# Reading a minibinder interface on a bacterial hydrogenase maturation protease

The target, a bacterial hydrogenase maturation protease: MAETQPRILITGVGNVLRQDDGFGIAVVHRLMERAHLPPTVRVLETGIAGIRLVQELMDGFDLLIVVDAVQRGGEPGQLYLLEAEVPDLNTYTFDDRNAFLADMHYTTPTRALTLAQALGVLPPEVYIMGCEVERDDFELGMSQAVAGAVPKAVAQIDALIAQYLGRGAVG

The starting design, an 82-residue minibinder: SPEELTEKFKERLREKVDEEEADELIDLLAAYDTLPEEERKEKAREILRKAKNPDVAALVVLFFFDDVKEEYKEFLKRMAAQ

Structure prediction before any mutation:
Amino acid sequence: MAETQPRILITGVGNVLRQDDGFGIAVVHRLMERAHLPPTVRVLETGIAGIRLVQELMDGFDLLIVVDAVQRGGEPGQLYLLEAEVPDLNTYTFDDRNAFLADMHYTTPTRALTLAQALGVLPPEVYIMGCEVERDDFELGMSQAVAGAVPKAVAQIDALIAQYLGRGAVG
Amino acid sequence: SPEELTEKFKERLREKVDEEEADELIDLLAAYDTLPEEERKEKAREILRKAKNPDVAALVVLFFFDDVKEEYKEFLKRMAAQ
Repeated sequence: MAETQPRILITGVGNVLRQDDGFGIAVVHRLMERAHLPPTVRVLETGIAGIRLVQELMDGFDLLIVVDAVQRGGEPGQLYLLEAEVPDLNTYTFDDRNAFLADMHYTTPTRALTLAQALGVLPPEVYIMGCEVERDDFELGMSQAVAGAVPKAVAQIDALIAQYLGRGAVG
Repeated sequence: SPEELTEKFKERLREKVDEEEADELIDLLAAYDTLPEEERKEKAREILRKAKNPDVAALVVLFFFDDVKEEYKEFLKRMAAQ
């Protein structure tokens, strides 16, 4: 019996009404315009709190790529591919969990990924594809540096999909 | 389908928080993106004010953190009194 192809979810996070914070949305919209994505690849625009992402993960996936705008002190438009570090609250003691939740400050992707881990639906491989922002005022339109990064991010996602599907086919 | 995924999501939450007190929270989270913002916040505060189960409280705080800080402090005081 041929082995099943790995299932890949790609989600974009952000707010197009805040300039460069629309990066993740722009990337996934470009992917959604594709005529021929592999049948095991799904693309999603994440909802307000990321609950939609957790709901989507109920179908089971092997790889999640979260596309998001970031501030890491690099050059505007710089792309990063980072392994997500997701707390596993199931392993926390009661006191440690309460302390963590009391001091928690994190983004929409982190909240959603934390819930997915707690529910046992977080994929074994999770990456954040980040783009360094230049501007995020409440205004339409990405900066030139970040807008120029959109096609580069799409190309990197294409390469990662191809690499992962080739690796999964061996397994 | 979106409906099937919503029901799977609710089922997974019930497996983690298998108590009647969780039902209102599960419905709130499943409808998060469709409820008006102020309605979500007030429902979250009401749930946390009544909460007795730490897992219910944890889920409320995870998604409403800044909106429920005072209610969570009160929850922790109630838990410490036990």

The site is largely helical. Binder helix 1 lies against target Gln55, Met58, Asp59 and Leu119, while helix 2 reaches the target loop containing Ile48 and Ala49. Helix 4 covers target residues from Phe94 to Met104, along with Arg111, Thr114 and Leu115.

All structures and effects described here are model predictions, untested by experiment. Each mutant is built on the current lead, the best design so far, and compared with it.

## The start of helix 1

Versus the starting design, changing binder leucine 5 to alanine is predicted to weaken binding. Leu5 rests against target Glu56 and Asp59. Alanine may be too short to do the same, although the mutant has no reliable pose to confirm this.

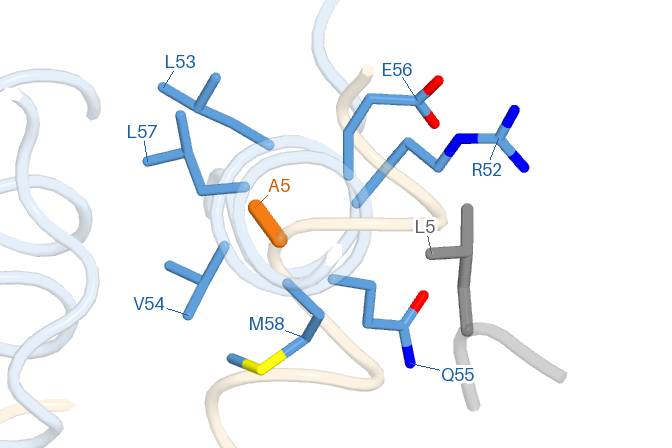
Leucine 5 to alanine, overlaid on the earlier pose near target Gln55 and Glu56, with the old side chain gray, the new one orange and target residues blue. Each close-up shows one of several predicted models, with close polar atoms joined by dashes; the description keeps to bonds found in a majority of the models.

Following substitution of binder leucine 5 to tyrosine and threonine 6 to asparagine, predicted binding is greatly reduced. Thr6 only grazes target Gln55, making the better-packed Leu5 the likelier source of trouble. However, the mutant cannot be placed confidently, and the pair does not separate the two effects.

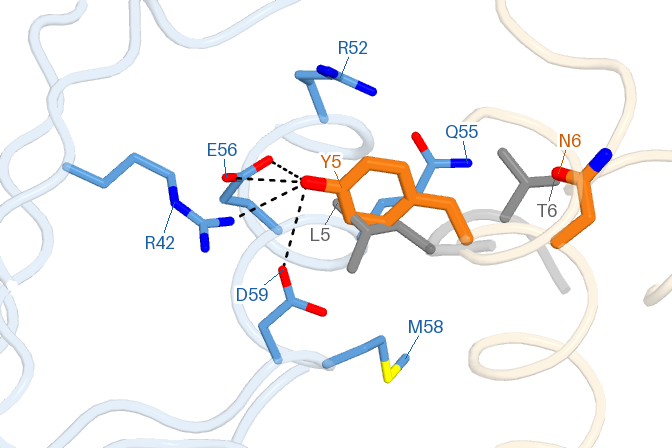
Leucine 5 to tyrosine and threonine 6 to asparagine, beside target Gln55, Glu56 and Asp59.

## Helix 4 at target Arg97 and Asn98

Once leucine 76 to glutamine is introduced, the binder is predicted to bind much more tightly. Leu76 packs against target Asn98, whereas Gln76 merely brushes it, and binder Phe75 now meets target Phe94. An amide may suit this polar neighbor better than a hydrocarbon, though the contacts hardly explain so large a gain. This mutant becomes the current lead.

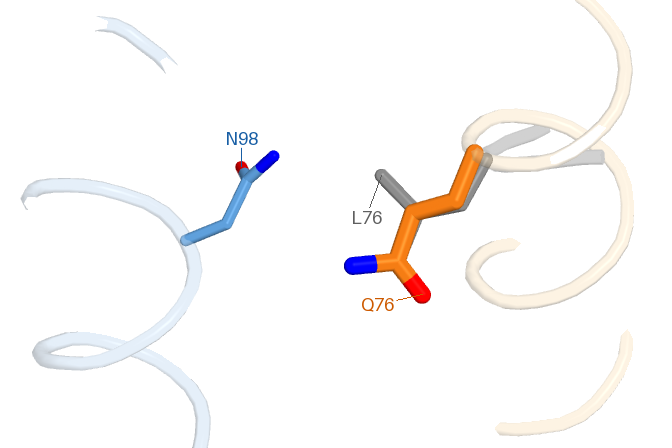
Leucine 76 to glutamine, beside target Asn98.

The mutant combining proline 54 to alanine with aspartate 55 to histidine is modelled as a severely compromised binder. In the lead, Pro54 leans on target Phe94 and Asp55 forms a salt bridge with target Arg97. No dependable pose emerges for the mutant; losing proline's rigidity, aspartate's charge or both could be responsible.

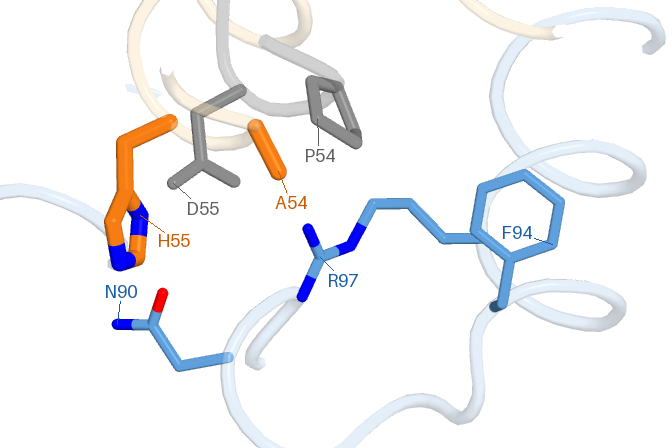
Proline 54 to alanine and aspartate 55 to histidine, with target Asn90, Phe94 and Arg97.

Versus the current lead, changing binder aspartate 55 to leucine gives far worse predicted binding. The salt bridge gives way to glancing contacts with target Leu89, Asn90 and Arg97. Binder Lys16 and Leu59 gain packing, but binder Leu5 and Phe9 lose some, and Lys8 loses its salt bridge to target Asp59. The cost may therefore be spread across the interface.

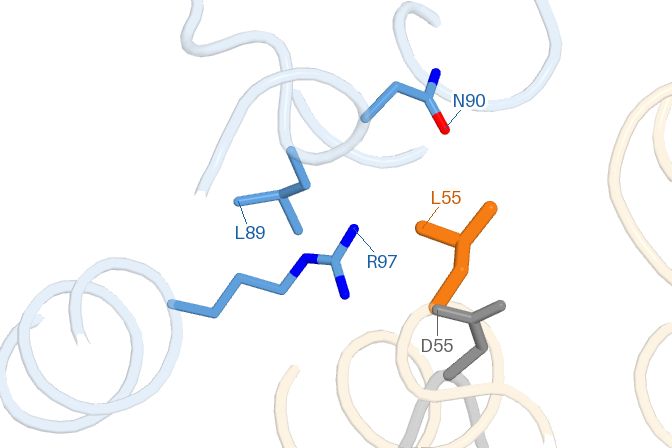
Aspartate 55 to leucine, with target Leu89, Asn90 and Arg97.

## Helix 2 and the target loop

Following substitution of binder aspartate 33 to leucine, computed binding falls sharply. Asp33 hydrogen-bonds to the backbone of target Ile48, which a leucine side chain cannot do. That is a plausible cause, although the mutant's placement is uncertain.

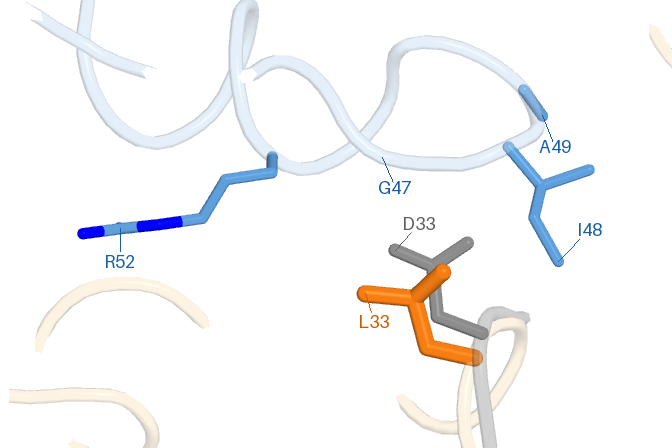
Aspartate 33 to leucine, overlaid on the earlier pose near target Ile48, Ala49 and Arg52.

## Helix 1 around target Met58

Once leucine 5 to tyrosine is introduced alone, the design is expected to be a much weaker binder. The lead's Leu5 sits against target Glu56, Met58 and Asp59, while the mutant finds no convincing pose. Tyrosine is thus harmful without any change at position 6, perhaps because its ring is too bulky.

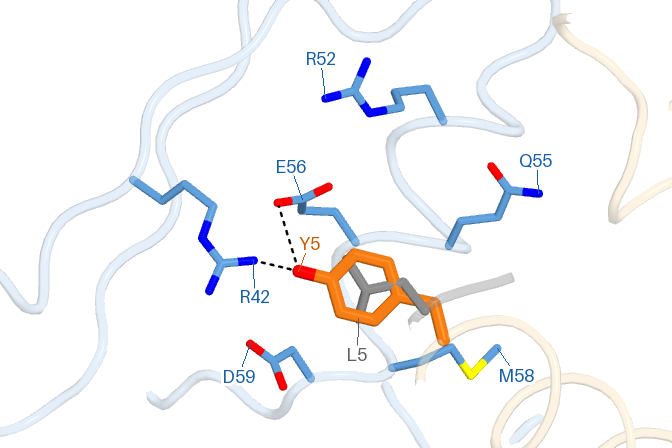
Leucine 5 to tyrosine, with target Glu56, Met58 and Asp59.

The mutant carrying lysine 8 to tryptophan and phenylalanine 9 to valine is predicted to be a far poorer binder. Binder Lys8 pairs with target Asp59, and Phe9 nestles among target Ile51, Val54, Gln55, Met58, Leu115 and Leu119. The substitutions remove a charge and shorten a hydrophobic anchor. Either could matter, and the new contacts cannot be read reliably.

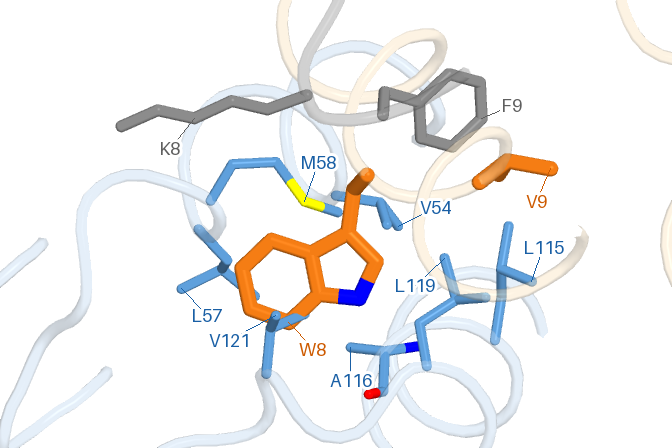
Lysine 8 to tryptophan and phenylalanine 9 to valine, overlaid on the earlier pose near target Val54, Met58, Leu115 and Leu119.

Versus the current lead, changing binder phenylalanine 9 to methionine is predicted to improve binding. Met9 keeps target Gln55, Met58 and Leu119 as partners but gives up the rest. Binder Arg12 gains a hydrogen bond to the backbone of target Gly120, binder Leu29 reaches target Leu115, and binder Leu5 trades its earlier partners for target Gln55. Flexible methionine may let the surrounding helices settle better. The new lead carries Met9 and Gln76.

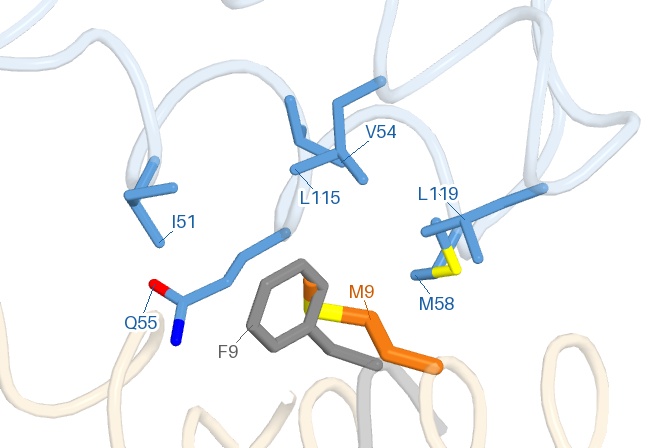
Phenylalanine 9 to methionine, with target Ile51, Gln55, Met58 and Leu119.

## Helix 4 at target Thr114 and Leu115

Following substitution of binder leucine 59 to methionine and leucine 62 to tyrosine, modelled binding is strongly reduced. Leu59 touches target Leu115, while Leu62 fits against target Tyr106, Arg111 and Thr114. Tyrosine might crowd this space, but with no trustworthy pose and no single mutants, neither substitution can be blamed alone.

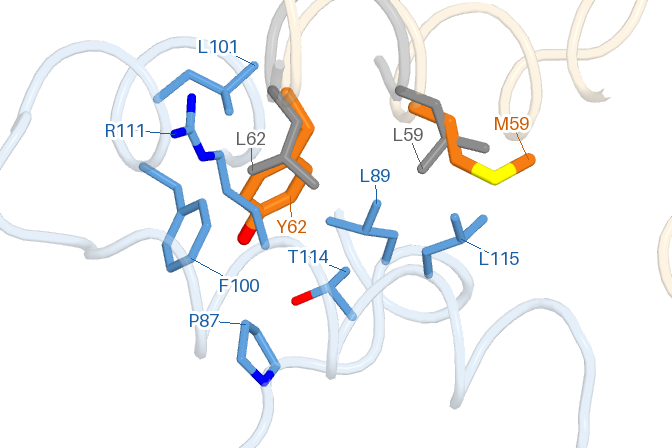
Leucine 59 to methionine and leucine 62 to tyrosine, with target Arg111, Thr114 and Leu115.

## Across helices 1 and 4

Once threonine 6 to phenylalanine and phenylalanine 75 to leucine are introduced, the binder's predicted grip weakens. Binder Thr6 now hydrogen-bonds to target Gln55 in the lead; Phe6 instead packs against target Ile51 and Gln55. Binder position 75 loses its light touch on target Phe94. Although binder Tyr32 gains packing, binder Lys8, Arg12 and Lys16 lose polar interactions, which may outweigh the added hydrophobic contact.

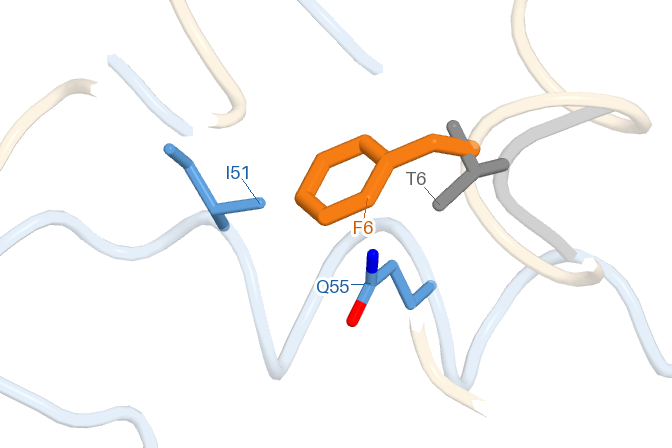
Threonine 6 to phenylalanine, with target Ile51 and Gln55.

The mutant with methionine 9 to tyrosine and tyrosine 72 to serine is computed to be a badly impaired binder. In the lead, Met9 lies against target Gln55, Met58 and Leu119, while Tyr72 hydrogen-bonds to target Asn98 and rests on target Leu101. Serine probably cannot reach that far, but the pose is unresolved and either substitution could contribute.

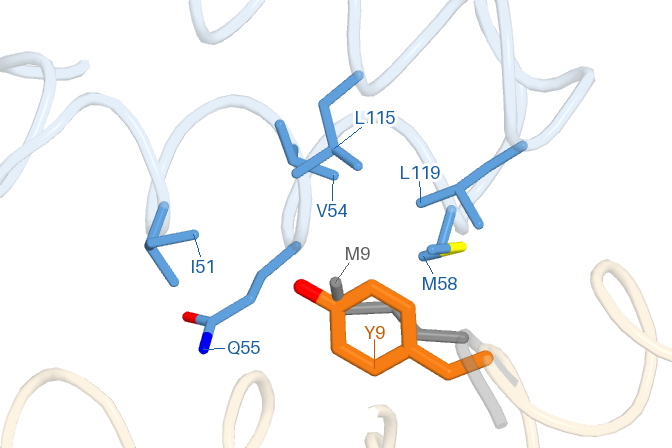
Methionine 9 to tyrosine, with target Gln55, Met58, Leu115 and Leu119.

Versus the current lead, changing binder phenylalanine 65 to glycine leaves predicted binding about the same. Phe65 covers target Leu101, Ala102 and Met104, whereas glycine makes no lasting contact. Visible packing, it seems, need not add much. The lead keeps Phe65.

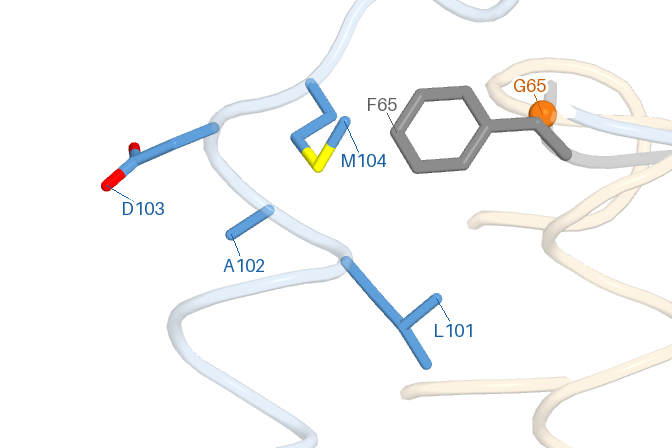
Phenylalanine 65 to glycine, with target Leu101, Ala102 and Met104.

Following substitution of binder leucine 5 to alanine and aspartate 55 to leucine, predicted binding is enhanced. Ala5 retains the contact with target Gln55, while Leu55 gives up the salt bridge and only skims target Leu89, Asn90, Arg97 and Ala118. Binder Lys16 exchanges hydrogen bonds for packing against target Asn90.

Both substitutions are carried forward, although each is unfavorable alone in an earlier design containing Phe9. Perhaps the shifted contacts that accompany Met9 make them easier to accommodate, but the contacts do not explain the gain, and neither can take sole credit.

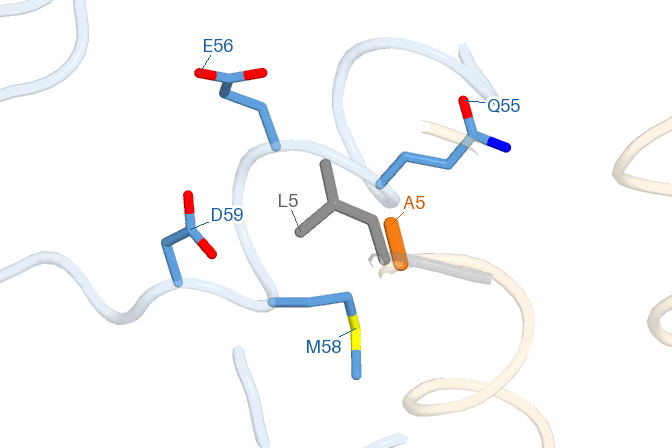
Leucine 5 to alanine, with target Gln55, Glu56, Met58 and Asp59.

Once methionine 9 to tyrosine is introduced alone, the design is predicted to become a far weaker binder. Met9 touches target Met58 and Leu119; Tyr9 instead meets target Met58 and Val121 and hydrogen-bonds to the Met58 backbone. Binder Arg12 loses its packing against target Leu119, and binder Gln76 its hydrogen bond to target Asn98. The new bond apparently cannot repay these losses, and Met9 stays.

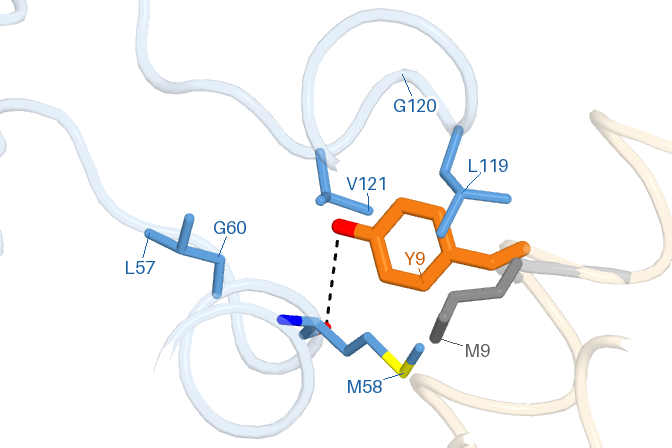
Methionine 9 to tyrosine, with the old binder overlaid on the new pose near target Met58, Leu119 and Val121.

## The whole interface

The best design overall: SPEEATEKMKERLREKVDEEEADELIDLLAAYDTLPEEERKEKAREILRKAKNPLVAALVVLFFFDDVKEEYKEFQKRMAAQ

It carries leucine 5 to alanine, phenylalanine 9 to methionine, aspartate 55 to leucine and leucine 76 to glutamine. Its interface is confidently modelled, and it is predicted to bind far better than the start.

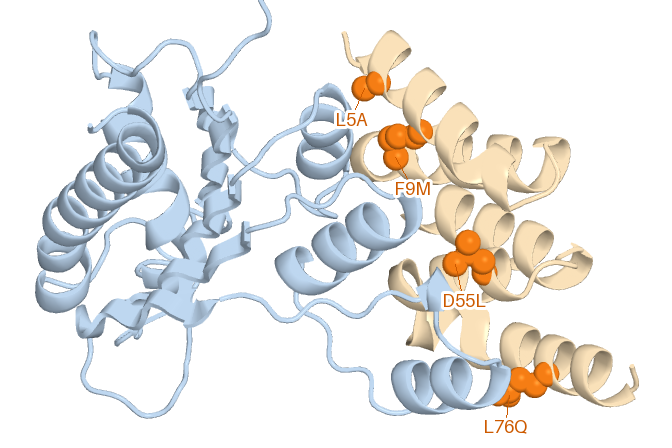
The final complex, with the target pale blue, the binder pale orange and side chains that differ from the start as orange spheres.

The predictions favor a hydrophobic center: binder Met9 and Leu13 against target Leu119; binder Leu29, Leu59 and Phe63 around target Leu115; and binder Leu62 beside target Thr114. At position 9, flexible methionine is preferred to either aromatic residue tried.

Around this center, the favored design keeps polar partners: binder Lys8 for target Asp59, binder Arg12 for the target backbone at Leu119 and Gly120, and binder Tyr72 and Gln76 for target Asn98. Aspartate is preferred to leucine at binder position 33, while the ring at 65 appears dispensable. Binder Ala5 and Leu55 are supported only as a pair, in a design that already has Met9 and Gln76.

The predictions argue against tyrosine at binder position 5 or 9. Less certainly, because the evidence comes from paired substitutions, they also discourage larger aromatic side chains at 6, 8 and 62, and replacing Pro54 or Tyr72.